Student: Which surface does this minibinder cover on its target, a Roseobacteraceae death-on-curing family toxin from a type II toxin-antitoxin system?

Target: MIFEANLEEDGEIVFLTFEDIEFIHNLALIEGGRTGELKTSDLQSALGRPLNYHQYDNQNDLIRLAAVLWHGVSEAHGFVDGNKRTAMLAALAFLEANGIELDSKISSWQPGFFVDTSYQQRKFNIDTLDHYLRTHCRWIAE

Starting binder: MSEDEISEIIFELFLKLFKKILERKGNRAQYSEEEIERMARRLYKYLIGLYSELDEEEIEYVLKLKEEVER

Co-folded model of the target and the binder:
Amino acid sequence: MIFEANLEEDGEIVFLTFEDIEFIHNLALIEGGRTGELKTSDLQSALGRPLNYHQYDNQNDLIRLAAVLWHGVSEAHGFVDGNKRTAMLAALAFLEANGIELDSKISSWQPGFFVDTSYQQRKFNIDTLDHYLRTHCRWIAE
Amino acid sequence: MSEDEISEIIFELFLKLFKKILERKGNRAQYSEEEIERMARRLYKYLIGLYSELDEEEIEYVLKLKEEVER
């Protein structure tokens, strides 16, 4: 399915900041985990990659940008705990801010299960994340 | 404090997140309050899917986060 941003109709793509990620991380730790930041420069680099991909490689596919964000935040190890959960929620928040939602029939537990399974199977990569999001997301209906 | 009250606090935190994101790019006025609430509810749904029942320590964490956000 095609998820290209319509810059004239929808405005510029909204990207998340480091502060947005910190906020999401605090929510991701409600069930537990140690707080604290670890590799903050690596995390800031990971946050810059979707923007650079858009600006310098003309990437306008919102699902692809979200997959790059998801993978980057999860693998940057910017926090002591909660990196995978933070990355998942960040990707979903990015998509929501740009008009895309996970289909409502996707149950609350399914994205987390997908993350755990993909790590266990050594298939956690940008292409797998792109495929998951592209299969299960839709444009937000009005 | 009941679970319904804690759930409302978590929802309000996501609501605040999306308002900040959209205001930063000048997009806030393009969205109705109901649209932003739906964004927040969808994120809340997938956060809750990561958790089971909250215990006392988890409730205290949520309340502290709410205070930090409201400063």

Tutor: It lies across the target helices carrying Phe23, Leu27 and Ile30, and Leu89, Leu92 and Ala93. Acidic residues, including Asp20 and Glu96, and several loops border this largely nonpolar surface. Every structure and outcome here is computed, and no binding has been measured. Each step makes a swap in the parent, the best design so far.

Student: Binder Leu50, in helix 2, rests against target Arg85 and Met88. What does Leu50Ser do?

Tutor: It is predicted to be neutral, so the parent stays. Serine gives up that packing, but its backbone hydrogen-bonds to target Arg85, which may compensate.

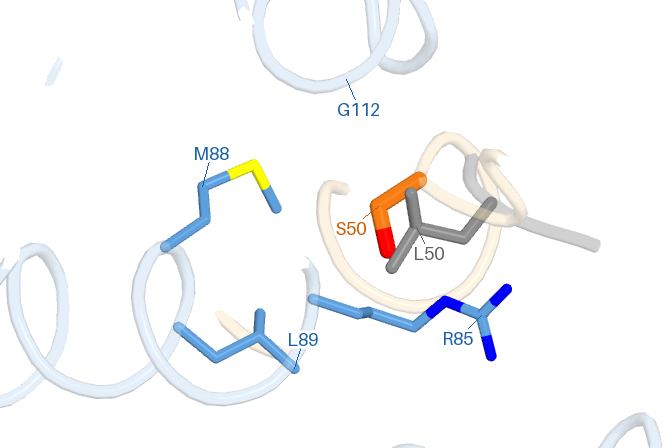
Leu50Ser near target Arg85 and Met88, with the old side chain gray, the new one orange and target residues blue. Dashes in these pictures mark polar contacts in a single prediction; the text goes by what most predictions agree on, which may be fewer bonds.

Student: Phe14, in binder helix 1, touches target Leu27. What about Phe14His?

Tutor: That is expected to hurt. Histidine still meets Leu27, but its smaller, more polar ring is probably a poorer partner for leucine. Binder Leu17, Leu43 and Leu50 also lose some packing.

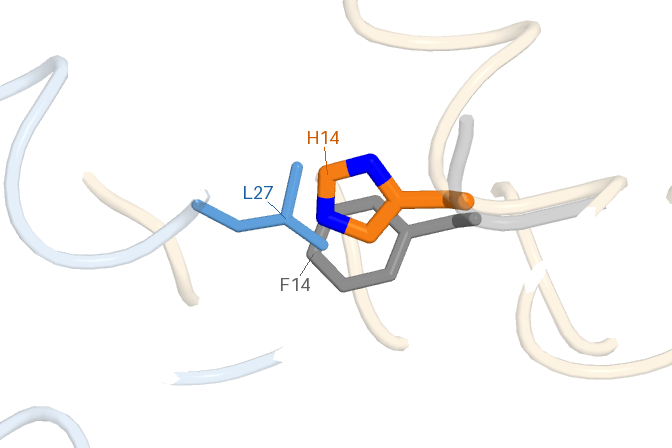
Phe14His beside target Leu27.

Student: Binder Glu58, in helix 3, lies against target Ile30 and Glu31. And Glu58Asp?

Tutor: The variant is predicted to bind more tightly and becomes the parent. Aspartate touches the same residues, and binder Tyr51 loses a hydrogen bond to the backbone of target Ala28, so the contacts don't explain the gain. A shorter acid might sit more comfortably near the negative Glu31.

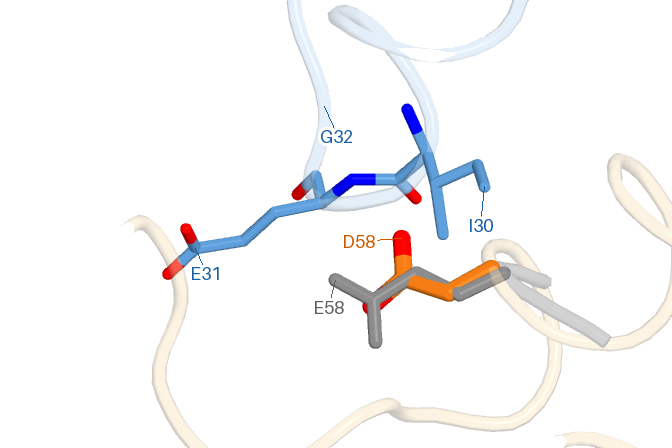
Glu58Asp with target Ile30, Glu31 and Gly32.

Student: Binder Leu50 now touches target Leu89 as well as Arg85 and Met88. How does Leu50Phe fare?

Tutor: No real change is predicted, and leucine stays. The ring keeps the same partners. With serine also tolerated, this position seems undemanding about size.

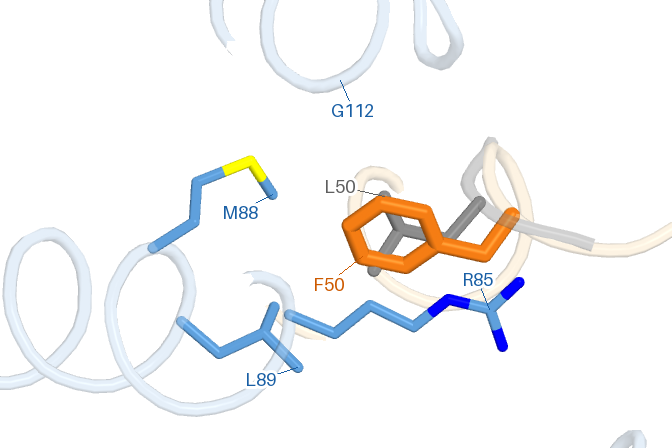
Leu50Phe among target Arg85, Met88 and Leu89.

Student: Tyr61, in binder helix 3, hydrogen-bonds to the backbone of target Asn26 and leans on Asn26, Leu29 and Ile30. What happens with Tyr61Arg?

Tutor: It is predicted to be neutral and is not kept. Arginine makes no lasting contact with the target, and the contacts don't reveal why that loss costs so little.

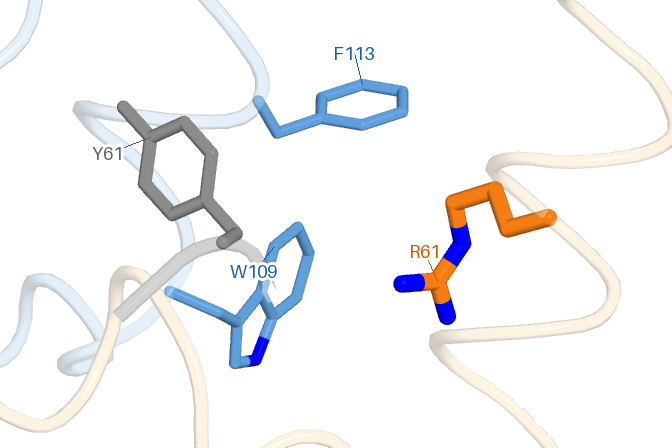
Tyr61Arg, with the old binder laid onto the new pose and target Trp109 and Phe113 drawn.

Student: Binder Gly49, in helix 2, only grazes target Ser108 and Trp109. What of Gly49Ser?

Tutor: It is expected to make little difference, so glycine stays. Serine settles against both and hydrogen-bonds to the Ser108 backbone. However, binder Lys45 loses its bonds to the backbone of target Ser104 and Ile106, which may cancel the benefit.

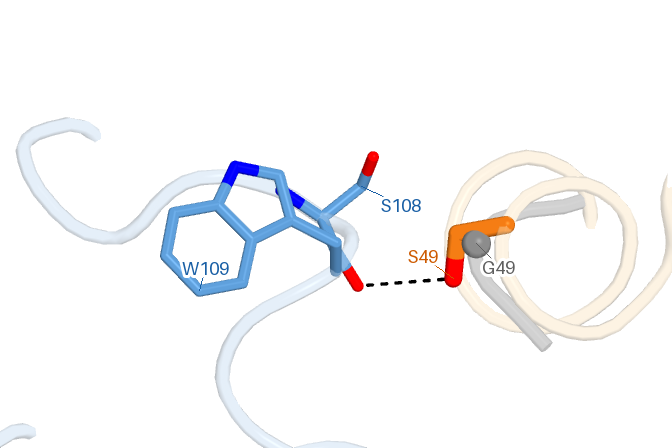
Gly49Ser next to target Ser108 and Trp109.

Student: In the same helix, binder Met39 touches target Glu96. What does Met39Asn do?

Tutor: It is predicted to be strongly deleterious. Asparagine still reaches Glu96, but binder Leu43 loses target Leu89, and binder Tyr46 stops resting on target Ile106. Asparagine is short, polar and poor at forming helices, so it may unsettle how helix 2 sits.

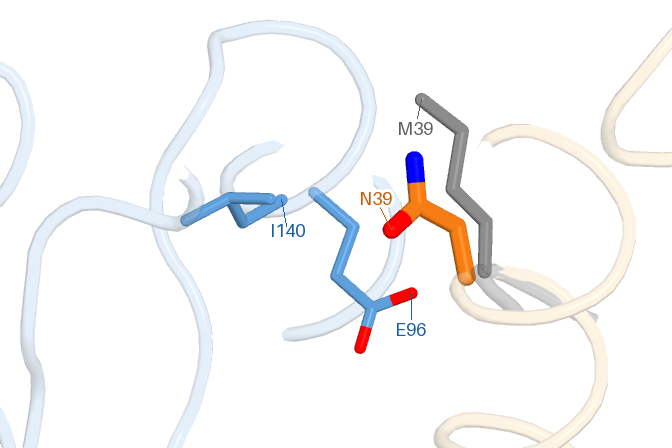
Met39Asn with target Glu96 and Ile140.

Student: Binder Leu17, in helix 1, meets target Asp20, Phe23 and Ile24. And Leu17Phe?

Tutor: Predicted binding is about the same, and the parent stands. The ring also reaches target Ala93, but binder Leu13 and Ile21 lose some of their partners. The extra bulk appears to redistribute packing without improving it.

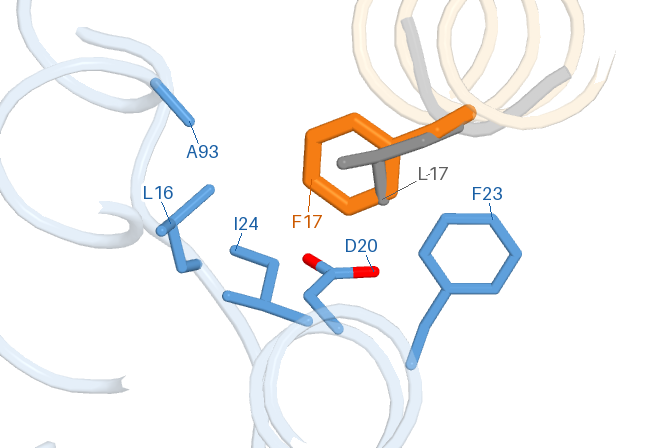
Leu17Phe among target Asp20, Phe23, Ile24 and Ala93.

Student: Leu43, in binder helix 2, nestles against target Leu89, Leu92, Ala93 and Glu96. What about Leu43Met?

Tutor: That is predicted to be neutral, so leucine remains. Methionine keeps the nonpolar partners and lets go of Glu96, while binder Tyr46 trades its hydrogen bond to target Ile106 for bonds to Glu96 and the Leu102 backbone. A flexible, greasy side chain seems an adequate substitute.

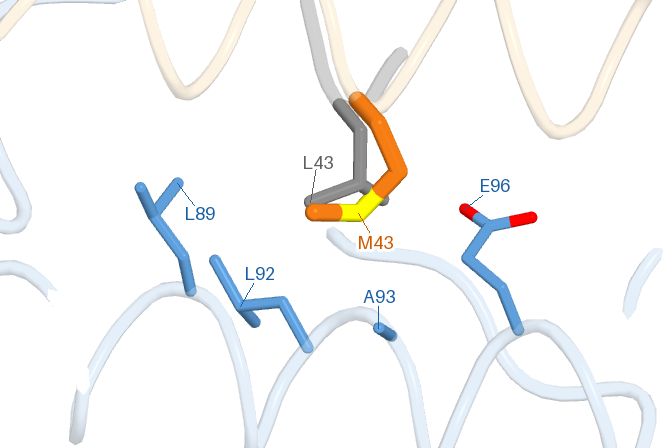
Leu43Met against target Leu89, Leu92, Ala93 and Glu96.

Student: Binder Ile21, in helix 1, contacts target Leu16 and Asp20. How does Ile21Lys turn out?

Tutor: It is expected to hurt badly. The binder no longer has a reliable predicted placement, so no new contacts can be described. Although Asp20 might seem to invite a positive charge, the swap probably forces one into a spot that needs nonpolar packing.

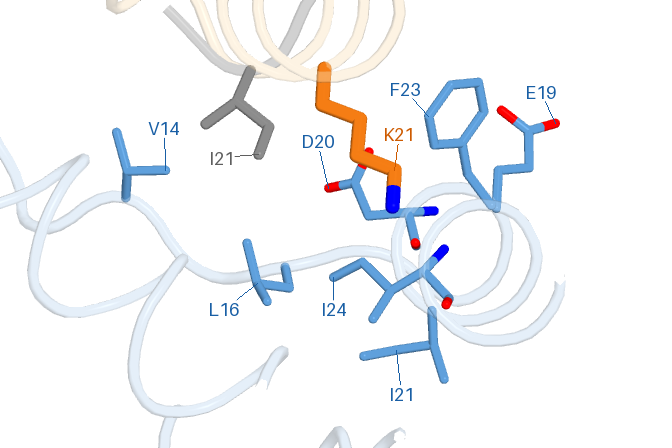
Ile21Lys, with the variant laid onto the earlier design's pose, near target Leu16, Asp20 and Ile24.

Student: Tyr31, in a binder loop, just brushes target Ala97. What does Tyr31Trp do?

Tutor: It is expected neither to help nor to hurt, and tyrosine stays. Tryptophan lies against target Gly99, which presumably offers a large ring little to grip.

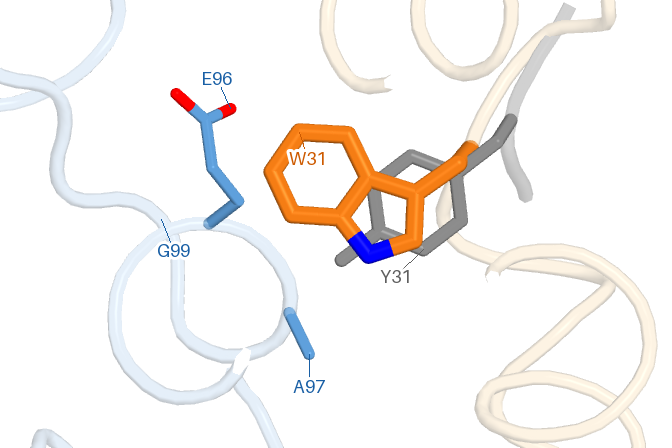
Tyr31Trp near target Glu96, Ala97 and Gly99.

Student: Its neighbor, binder Gln30, has no consistent partner on the target. And Gln30Arg?

Tutor: This is predicted to be beneficial, and it joins Asp58 in the new parent. Arginine rests on target Asp10 and hydrogen-bonds to its backbone. Its length probably helps it reach that acidic loop, where a positive charge should be welcome.

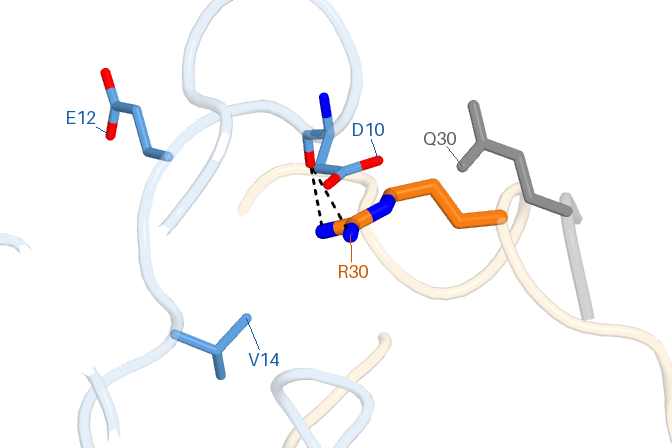
Gln30Arg with target Asp10, Glu12 and Val14.

Student: Binder Leu13, in helix 1, sits against target Phe23 and Leu27. What happens with Leu13Val?

Tutor: The variant is predicted to bind more weakly. Valine keeps Leu27 but loses Phe23, probably because a shorter side chain covers this nonpolar patch less fully.

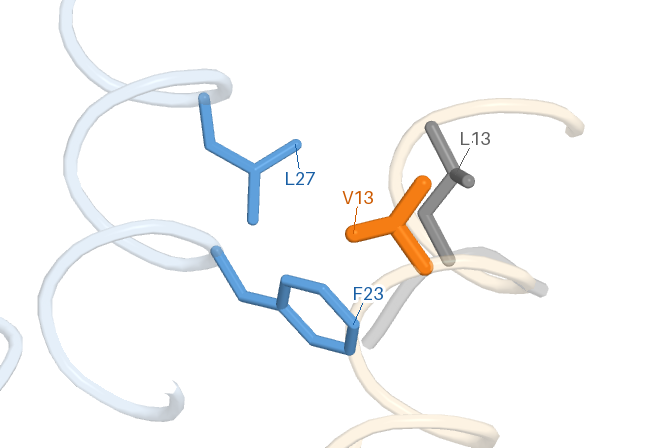
Leu13Val beside target Phe23 and Leu27.

Student: And Leu13Ala, replacing that same leucine?

Tutor: It is expected to hurt as well. Alanine touches both target residues, but binder Val69 loses target Phe23 and binder Tyr61 loses target Leu29. New hydrogen bonds elsewhere don't make up the difference. Both swaps suggest that leucine's bulk matters, beyond simply making contact.

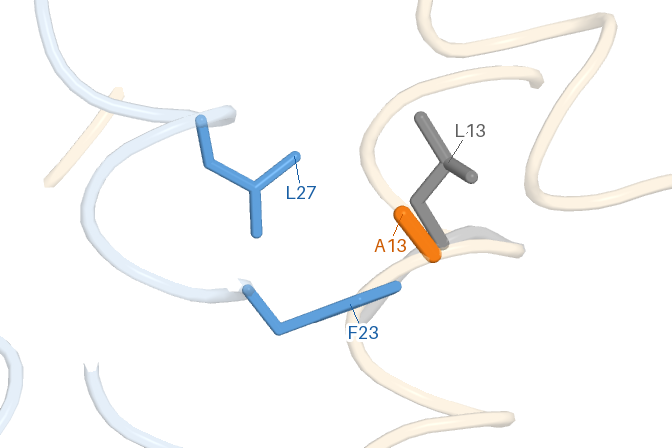
Leu13Ala beside target Phe23 and Leu27.

Student: Asp55, in a binder loop, has no regular contact with the target. What about Asp55Ser?

Tutor: The predicted effect is negligible, and the parent is unchanged. Serine finds no partner either, as might be expected away from the interface.

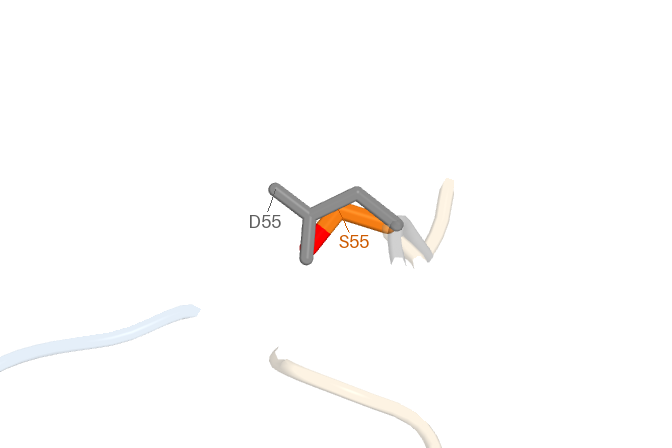
Asp55Ser, with no target residue close enough to draw.

Student: Binder Gly49 still skims target Ser108 and Trp109. What does Gly49Ser do in the parent carrying Arg30?

Tutor: Again it is predicted to be neutral and is left out. Serine bonds to the Ser108 backbone while binder Lys45 loses its bonds to target Ser104 and Ile106. The repeated exchange suggests that these binder positions compete for a hold on that loop.

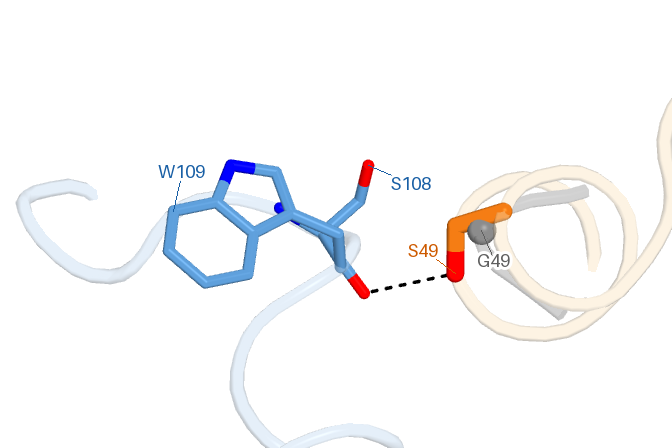
Gly49Ser next to target Ser108 and Trp109.

Student: Binder Leu22, in helix 1, touches target Ala97. How does Leu22Phe fare?

Tutor: Binding is expected to hold level, so leucine stays. Phenylalanine keeps Ala97. Binder Arg30 and Tyr31 gain hydrogen bonds to the target backbone, but binder Lys25 loses its salt bridge to target Glu12, and the changes plausibly balance.

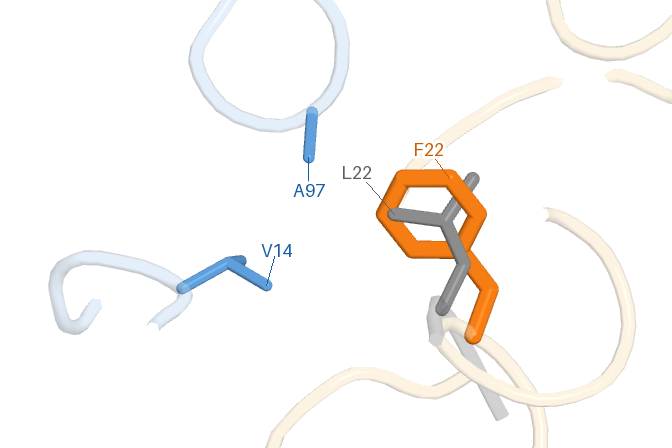
Leu22Phe near target Val14 and Ala97.

Student: Glu35, in binder helix 2, makes no persistent target contact. And Glu35Gln?

Tutor: That is predicted to be neutral and is not carried forward. Glutamine only grazes target Glu142, probably too lightly for the loss of charge to matter.

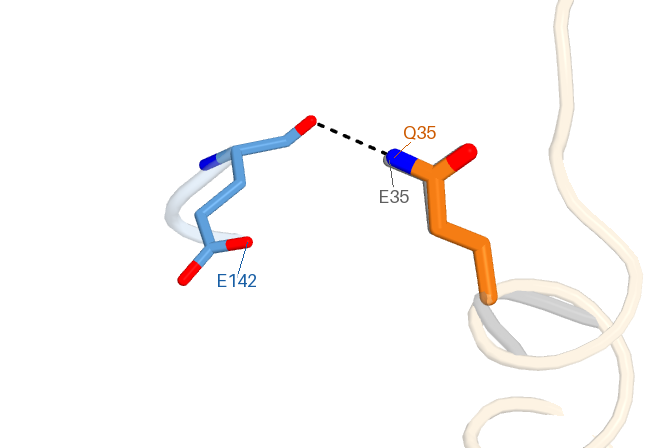
Glu35Gln near target Glu142.

Student: Binder Arg30 rests on target Asp10 and bonds to its backbone. What does Arg30Lys do?

Tutor: No appreciable change is predicted, so arginine remains. Lysine loses the packing but keeps the hydrogen bond, suggesting that either long, positive side chain can serve.

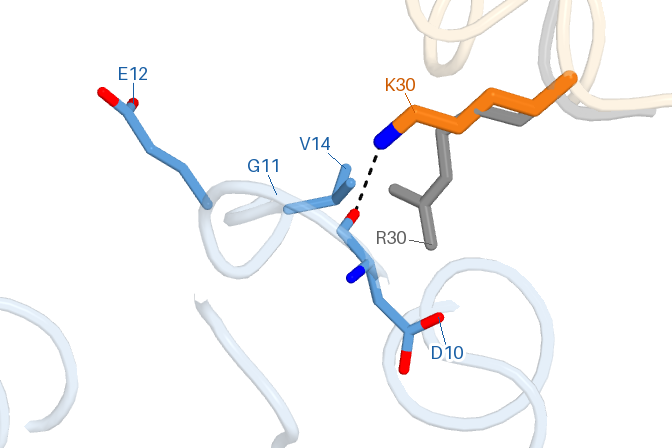
Arg30Lys with target Asp10, Gly11, Glu12 and Val14.

Student: Which design comes out best overall?

Tutor: The one with Gln30Arg + Glu58Asp, which is predicted to bind more tightly than the starting binder, with a confidently modelled interface.

Final binder: MSEDEISEIIFELFLKLFKKILERKGNRARYSEEEIERMARRLYKYLIGLYSELDEEDIEYVLKLKEEVER

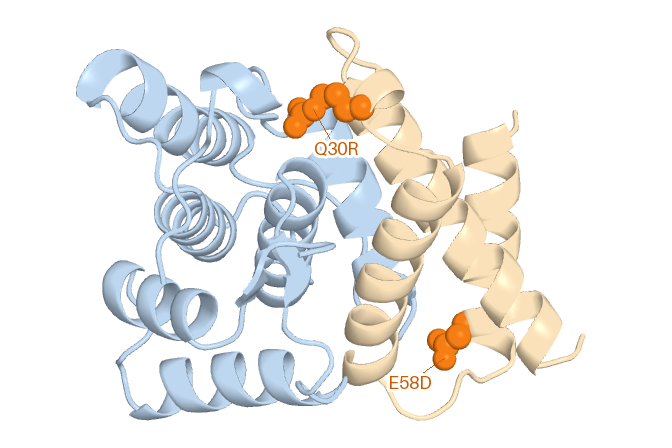
The whole final complex, with the target pale blue, the binder pale orange and the side chains that differ from the start as orange spheres.

Student: So what does this target want from a binder?

Tutor: The predictions favor substantial nonpolar side chains on binder helix 1: leucine at 13 and phenylalanine at 14 over target Phe23 and Leu27, leucine or phenylalanine at 17, and isoleucine at 21 by target Leu16. On helix 2, they favor methionine at 39 and leucine or methionine at 43, facing target Leu89, Leu92 and Ala93.

Around that core, they favor arginine or lysine at binder position 30, reaching target Asp10, and aspartate over glutamate at 58, for unclear reasons. Binder Arg24 and Arg42 form modelled salt bridges with target Asp20 and Glu96, and binder Tyr46 covers target Leu92, though none of these is tested by a swap. Binder positions 50 and 61 look tolerant despite their contacts.

The predictions argue against shrinking binder Leu13, against histidine at 14, and most strongly against lysine at 21 or asparagine at 39. Added bulk or an extra hydrogen bond brings no expected gain where it costs neighboring residues their hold.